# A helical minibinder against a Rhizobium MarR family regulator

The binder covers a largely helical surface of a MarR family winged helix-turn-helix transcriptional regulator from Rhizobium. Its first helix lies along helices from both ends of the target chain, while its second crosses a more polar patch and a neighbouring loop. All structures and binding effects described here are computed, not measured.

Target sequence: MAKKNKDKKKDAKRGKLSASPADIAFEVAQVARQFRTLTSRTLSDVGLYGGQEGVMTALGEEDGLTAGAIASRLGVKPPTITRTITRMEAQGLLTRKGGDDGRQTTVWLTDDGRAKLANVETSSHTVMDAAFRDLDEKQMRKLLELLQQVSDNLETALSAEG

Starting binder: SYNEAARKIEFALTFLGLALDFLEFKRRNEGDKEKLEKAKEETRFEFYSLILVFKMDPKYIDIAEKILS

Each mutant is built on the running best and compared with it. Replaced residues always belong to the binder, and the partners they touch belong to the target.

## Helix 1 and the far end of helix 2

The first mutant changes Leu13 to Gln and Leu52 to Ile. Leu13 rests against the target's Val31, Ala32 and Phe35, and Leu52 against Thr57 and Ala58. This is a much poorer predicted binder, and it cannot be placed reliably on the target. Burying a polar amide among nonpolar residues is a plausible cause, though Ile52 may contribute.

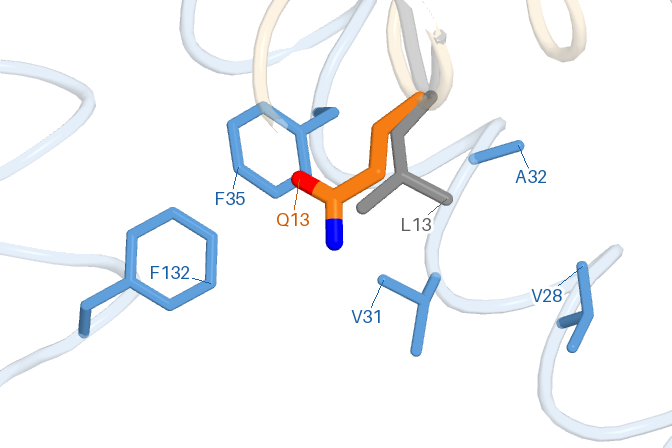
Leu13 to Gln, overlaid on the earlier pose near Val31, Ala32 and Phe35, with the old side chain gray, the new one orange and target residues blue. The close-ups each come from a single predicted structure, whose polar contacts are dashed; the text counts only contacts that most of the models share.

Next come Ser1 to Lys, where serine grazes the target's Glu137 and Arg141, and Leu52 to Gln. Predicted binding is essentially unchanged. Lys1 only brushes Asp129, while Gln52 hydrogen-bonds to Glu61 and touches Leu74, suggesting that position 52 tolerates polarity.

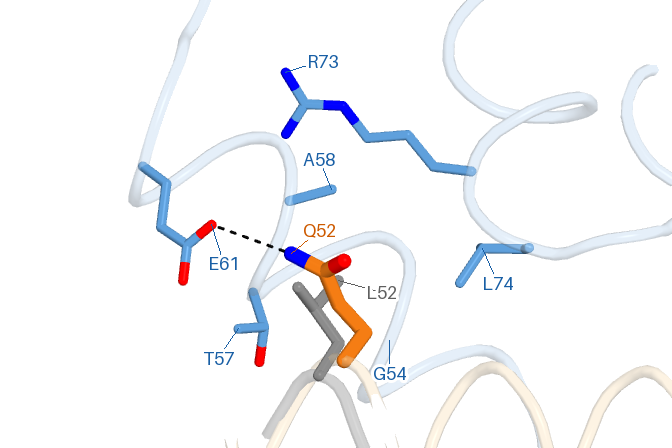
Leu52 to Gln, near the target's Thr57, Glu61 and Leu74.

Tyr48 to Arg, at a residue lying over the target's Leu74 and Gly75, is paired with Leu52 to Glu. The mutant is a comparable predicted binder. Arg48 keeps both partners and hydrogen-bonds to the Leu74 backbone. Glu52 forms a salt bridge with Arg73, perhaps offset by repulsion from Glu61.

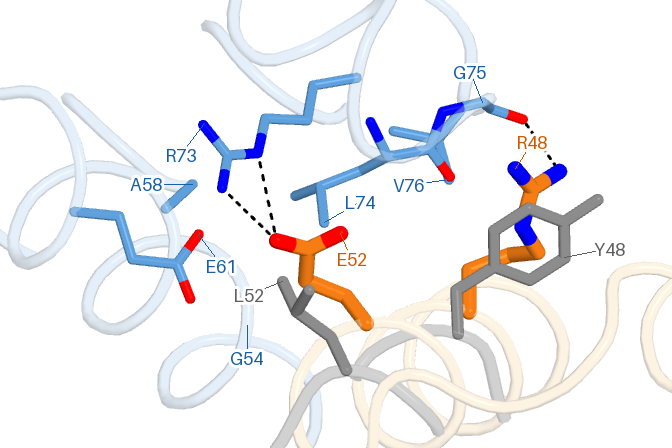
Tyr48 to Arg and Leu52 to Glu, beside the target's Glu61, Arg73 and Leu74.

## The start of helix 1 and the interface margins

Tyr2 to Arg alters a residue lying against the target's Asp136, Glu137 and Met140; the accompanying Thr14 to Asn alters one that skims Phe35, Arg36 and Thr39. The result is a better predicted binder, and it becomes the running best. Arg2 hydrogen-bonds to the backbone of Phe132 and Leu135, while Asn14 stays marginal. Arginine's donors suit exposed carbonyls and may explain the gain, but neither replacement is tested alone.

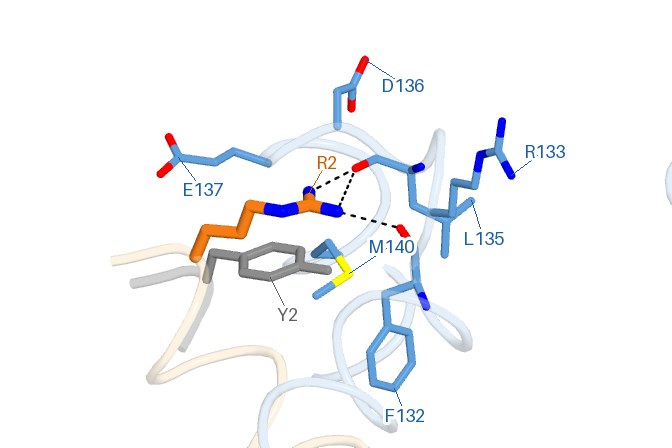
Tyr2 to Arg, near the target's Phe132, Leu135 and Glu137.

Leu13, now touching the target's Val31, Phe35 and Leu147, changes to Phe, together with Tyr48 to Arg over Leu74 and Gly75. This mutant is a poorer predicted binder. Phe13 reaches Val28 and Ala32 but leaves Leu147, and Arg48 gives up Gly75 while hydrogen-bonding to the Arg73 backbone. Either could be responsible.

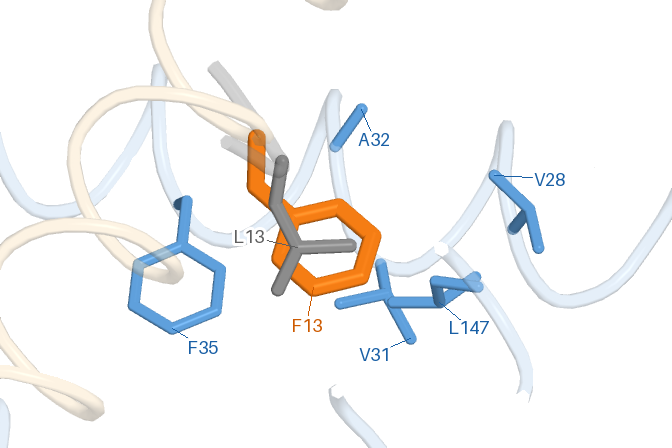
Leu13 to Phe, among the target's Val28, Val31, Phe35 and Leu147.

Another mutant combines Glu46 to Ser with Lys66 to Arg. Glu46 only grazes the target's Arg36, whereas Lys66, on helix 3, forms a salt bridge with Glu155. A poorer predicted binder results. Ser46 has no lasting partner, and Arg66 lies against Leu158 without the bridge, so weaker charge pairing is a likely reason.

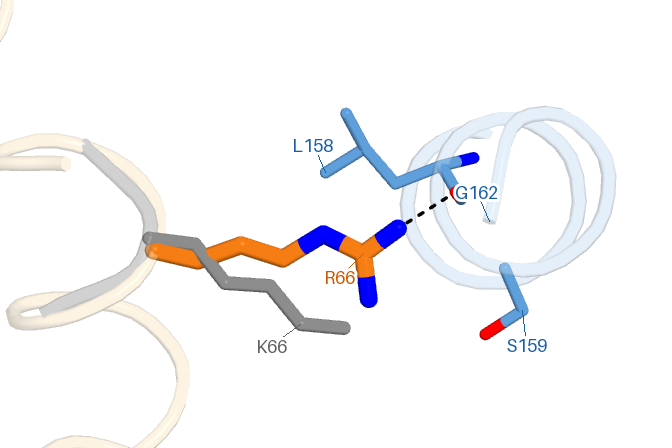
Lys66 to Arg near the target's Leu158 and Ser159, with the old binder overlaid on the new pose.

Tyr48 to Arg and Leu52 to Glu return on the updated running best, again replacing contacts with the target's Leu74, Gly75, Thr57 and Ala58. This time the pair makes a poorer predicted binder. Glu52 still sits between attractive Arg73 and repulsive Glu61, while Arg48 bonds to the Arg73 backbone and loses Gly75. Helix 1 contacts shift too, so the effect seems to depend on the background.

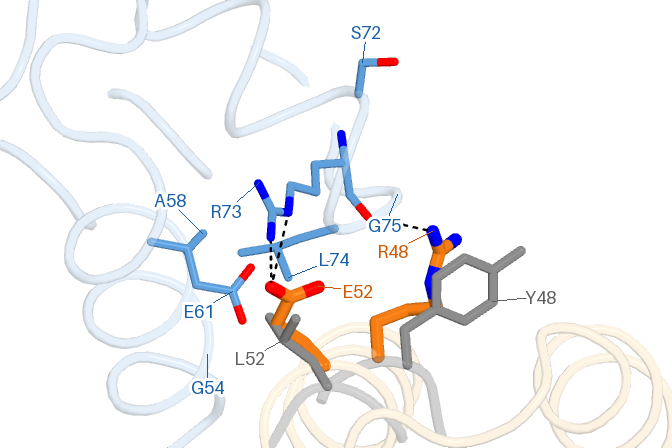
Tyr48 to Arg and Leu52 to Glu, near the target's Glu61, Arg73 and Gly75.

## Helix 2 at the target's loop, and the early turns of helix 1

Lys8 to Phe, beside the target's Leu144, comes with Phe45 to Val, where the ring contacts Gly51, Leu74 and Val76. The mutant is a far poorer predicted binder. Phe8 adds Gln148, but Val45 no longer reaches Leu74. Valine probably leaves empty space, although Phe8 cannot be excluded as a cause.

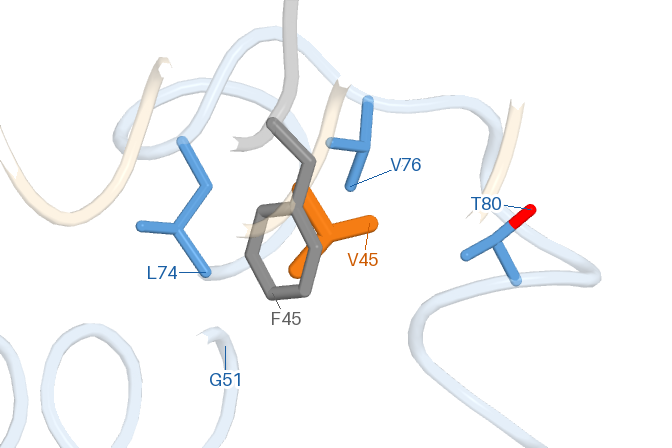
Phe45 to Val, near the target's Gly51, Leu74 and Val76.

The next replacements are Glu10 to Met, against the target's Phe35, and Val53 to Thr, against Glu53 and Thr57. Predicted binding holds steady. Met10 extends to Met128 and Phe132, and Thr53 keeps valine's partners, as its similar shape would suggest. The extra nonpolar contact brings no evident benefit.

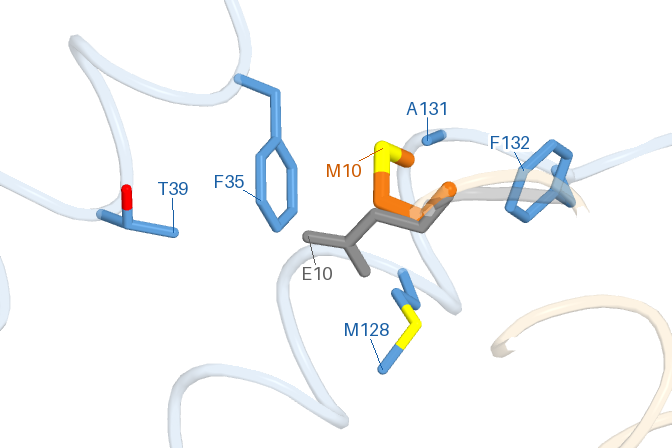
Glu10 to Met, near the target's Phe35, Met128 and Phe132.

Phe45 to Leu and Tyr48 to Lys replace two rings that share the target's Leu74. Together they give a much poorer predicted binder. Leu45 loses Leu74 and touches Thr80 and Thr84, while Lys48 hydrogen-bonds to the Gly75 backbone. Flexible chains may cover this loop less well than flat rings.

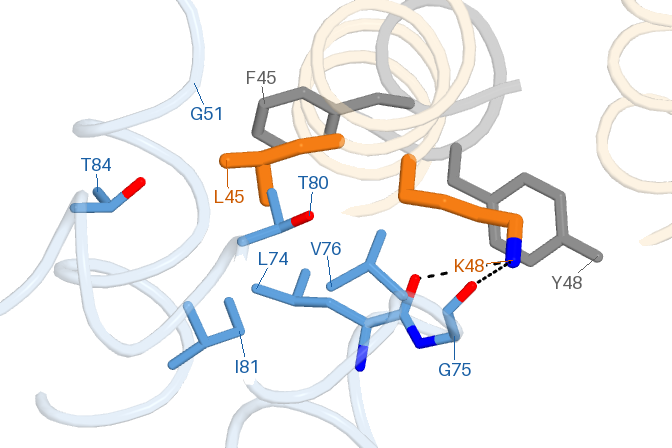
Phe45 to Leu and Tyr48 to Lys, around the target's Leu74, Gly75 and Val76.

Ala5 to Leu enlarges a residue just within reach of the target's Met140, and Lys26 to Arg changes one with no lasting target contact. This better predicted binder takes over as the running best. Leu5 settles against Glu137 and Met140, and the binder's Arg2 now touches Met140 too. Since Arg26 still has no partner, filling space at position 5 is the likelier explanation.

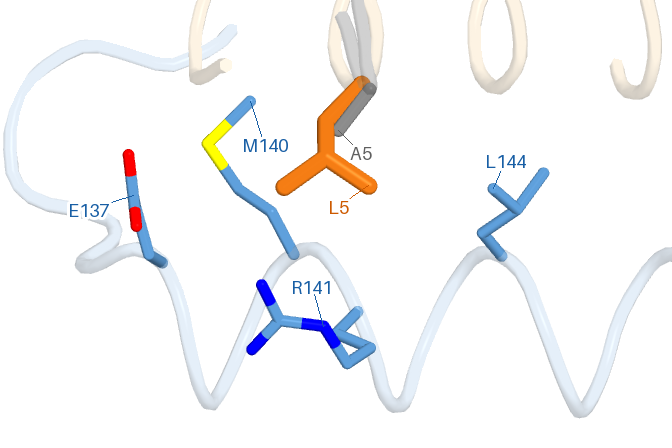
Ala5 to Leu, beside the target's Glu137, Met140 and Arg141.

Arg44 to Trp, over the target's Gly75, accompanies Phe45 to Ile at the Gly51, Leu74 and Val76 site. The outcome is a far poorer predicted binder. Trp44 merely brushes Gly75, Ile45 merely brushes Val76, and the binder's Glu41 loses its salt bridge with Lys77. Val, Leu and Ile at position 45 all lose Leu74, suggesting a need for the ring, though each comes with another replacement.

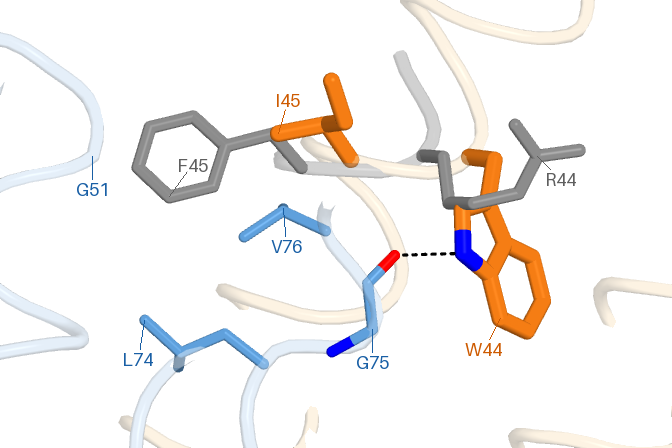
Arg44 to Trp and Phe45 to Ile, near the target's Leu74, Gly75 and Val76.

## The middle of helix 1

Glu10 to Met, at the target's Phe35, now joins Leu13 to Phe, at Val31 and Leu147. The mutant is neither a better nor a poorer predicted binder. Met10 adds Met128, and Phe13 keeps leucine's partners while adding Val28, Phe35 and Leu143. A ring can apparently fit here, so the earlier loss with Phe13 may reflect Arg48 or the background.

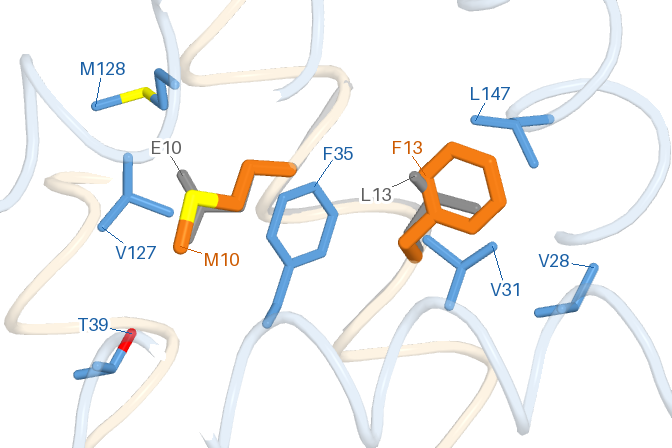
Glu10 to Met and Leu13 to Phe, near the target's Val31, Phe35 and Met128.

Gly17 to Trp is combined with Leu20 to Ile. The glycine skims the target's Val28, Ala29 and Ala32, and the leucine rests on Ala25 and Val28. This is a much poorer predicted binder. Trp17 meets Ala32 and Arg36, Ile20 has no stable partner, and the binder's Asp21 loses its bridge to Arg33. The bulky indole may wedge the helices apart.

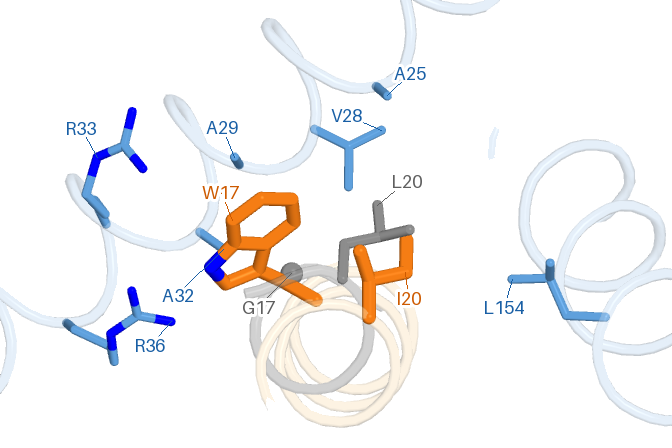
Gly17 to Trp and Leu20 to Ile, facing the target's Ala25, Val28 and Ala32.

Leu16 to Arg changes a contact with the target's Val28 and Val150, while Leu18 to Phe changes a glancing one with Arg36. The pair yields a far poorer predicted binder. Phe18 lies against Arg36, and Arg16 hydrogen-bonds to Ser151 and pairs with Glu155. These gains probably cannot repay the lost nonpolar contact and the loss of the binder's Asp21 and Glu41 salt bridges.

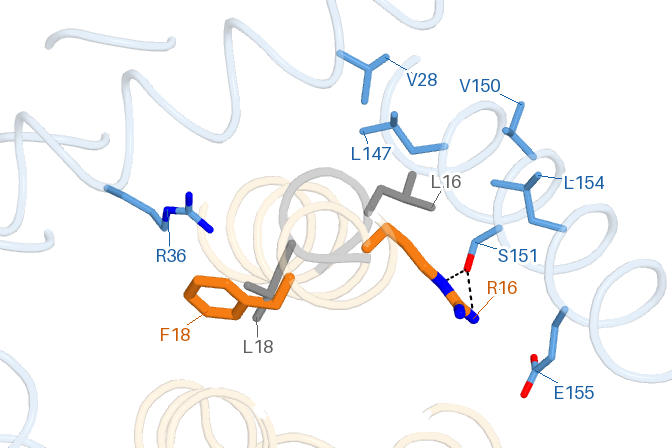
Leu16 to Arg and Leu18 to Phe, near the target's Arg36, Val150 and Glu155.

Leu13 to Lys, between the target's Val31 and Leu147, arrives with Lys55 to Tyr, where lysine pairs with Glu61. It too is a much poorer predicted binder. Lys13 retains only Val31, and Tyr55 just grazes Glu61 and Glu121. A charge in a greasy groove and a lost salt bridge could both be costly.

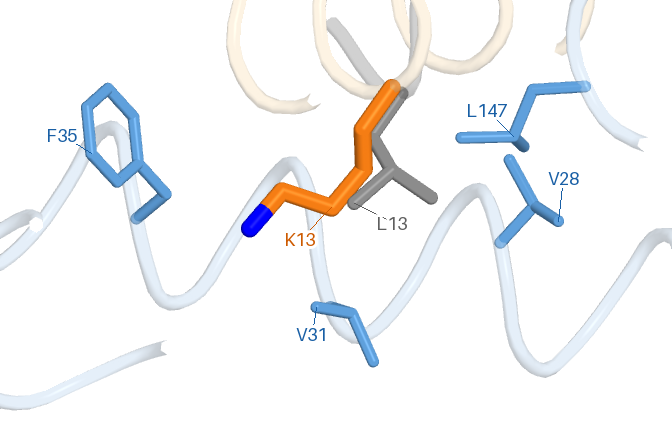
Leu13 to Lys, among the target's Val31, Phe35 and Leu147.

Leu13 to Ile, at the same Val31 and Leu147 site, is paired with Ile63 to Leu, on helix 3 against the target's Glu155. The mutant is a better predicted binder and becomes the running best. Ile13 keeps both partners and adds Ala32 and Phe35, while Leu63 stays against Glu155. Isoleucine's branching may fit the groove more closely, though Leu63 could share the credit.

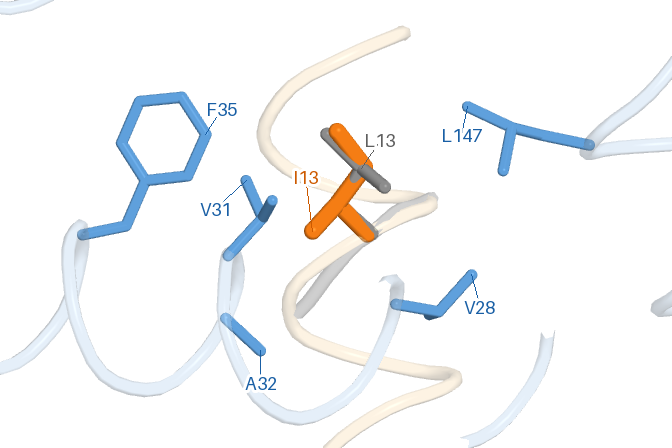
Leu13 to Ile, among the target's Val31, Ala32, Phe35 and Leu147.

## The flanks of helices 1 and 2

Leu18 to Trp, at the fringe of the target's Arg36, comes with Tyr48 to Trp, over Leu74 and Gly75. They produce a similar predicted binder. Trp18 leans on Arg36 and Trp48 adds Arg73, but the binder's Glu46 loses its bridge to Arg36 as Asp21 gains one. These flanks seem to accept bulk without rewarding it.

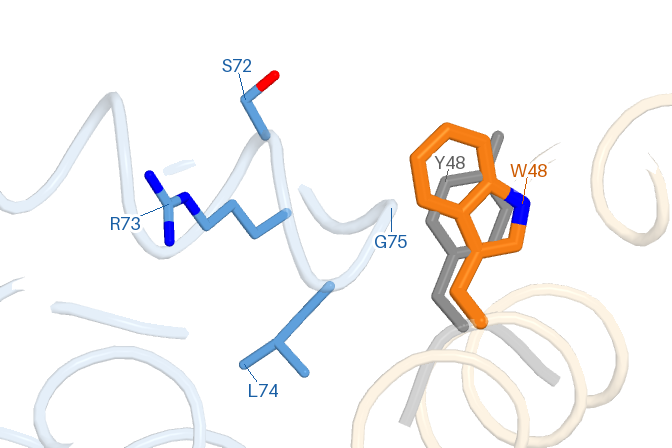
Tyr48 to Trp, beside the target's Arg73, Leu74 and Gly75.

Leu16 to Val shortens a contact with the target's Val150 and Ser151, and Glu41 to Asp shortens the partner of Lys77. This mutant is a poorer predicted binder. Val16 touches Val28 instead, and Asp41 has no lasting contact, suggesting that reach matters at one or both positions.

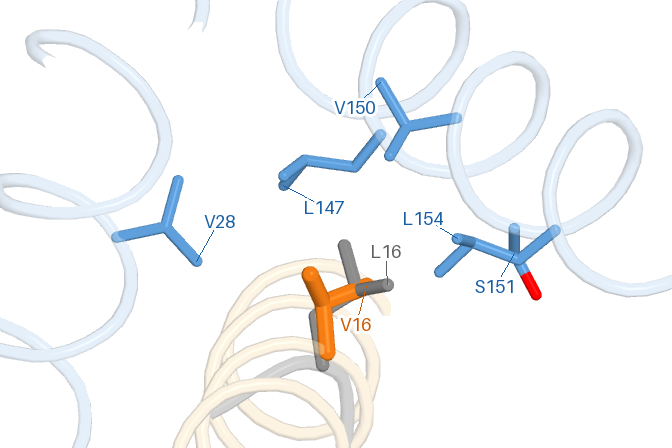
Leu16 to Val, near the target's Val28, Val150 and Ser151.

## What the target wants from a binder

The overall best carries Tyr2 to Arg, Ala5 to Leu, Leu13 to Ile, Thr14 to Asn, Lys26 to Arg and Ile63 to Leu. It is a far better predicted binder than the start, with a confidently modelled interface.

Final binder: SRNELARKIEFAINFLGLALDFLEFRRRNEGDKEKLEKAKEETRFEFYSLILVFKMDPKYIDLAEKILS

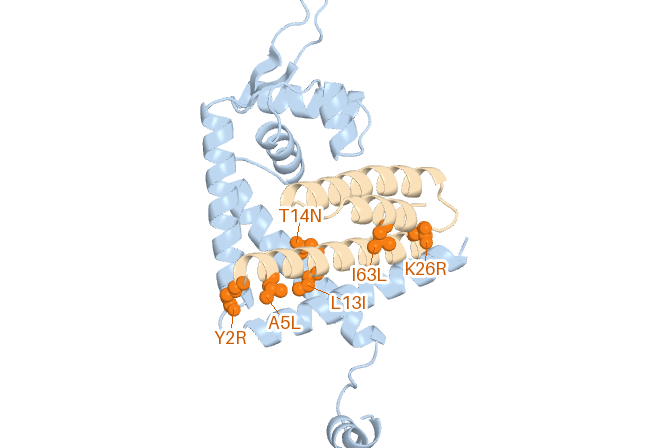
The final complex, with the target pale blue, the binder pale orange and side chains that differ from the start as orange spheres.

Because replacements come in pairs, individual preferences remain inferences. The predictions favor a nonpolar stripe along the binder's helix 1: Leu5 at the target's Met140, Ile9 at Phe132 and Leu144, Ile13 between Val31 and Leu147, and Leu16 at Val150. They also favor the binder's Arg2, which hydrogen-bonds to target backbone, and its Phe45 and an aromatic residue at position 48, both against the target's Leu74.

Around these, the favored design keeps salt bridges from the binder's Asp21, Glu41, Glu46, Lys55 and Lys66 to the target's Arg33, Lys77, Arg36, Glu61 and Glu155, respectively. Binder positions 10, 52 and 53 appear more tolerant. The predictions argue against polar or charged residues at binder position 13, arginine or valine at 16, bulk at 17, aliphatic substitutes for Phe45, and shortening the acidic side chains at 41 and 46.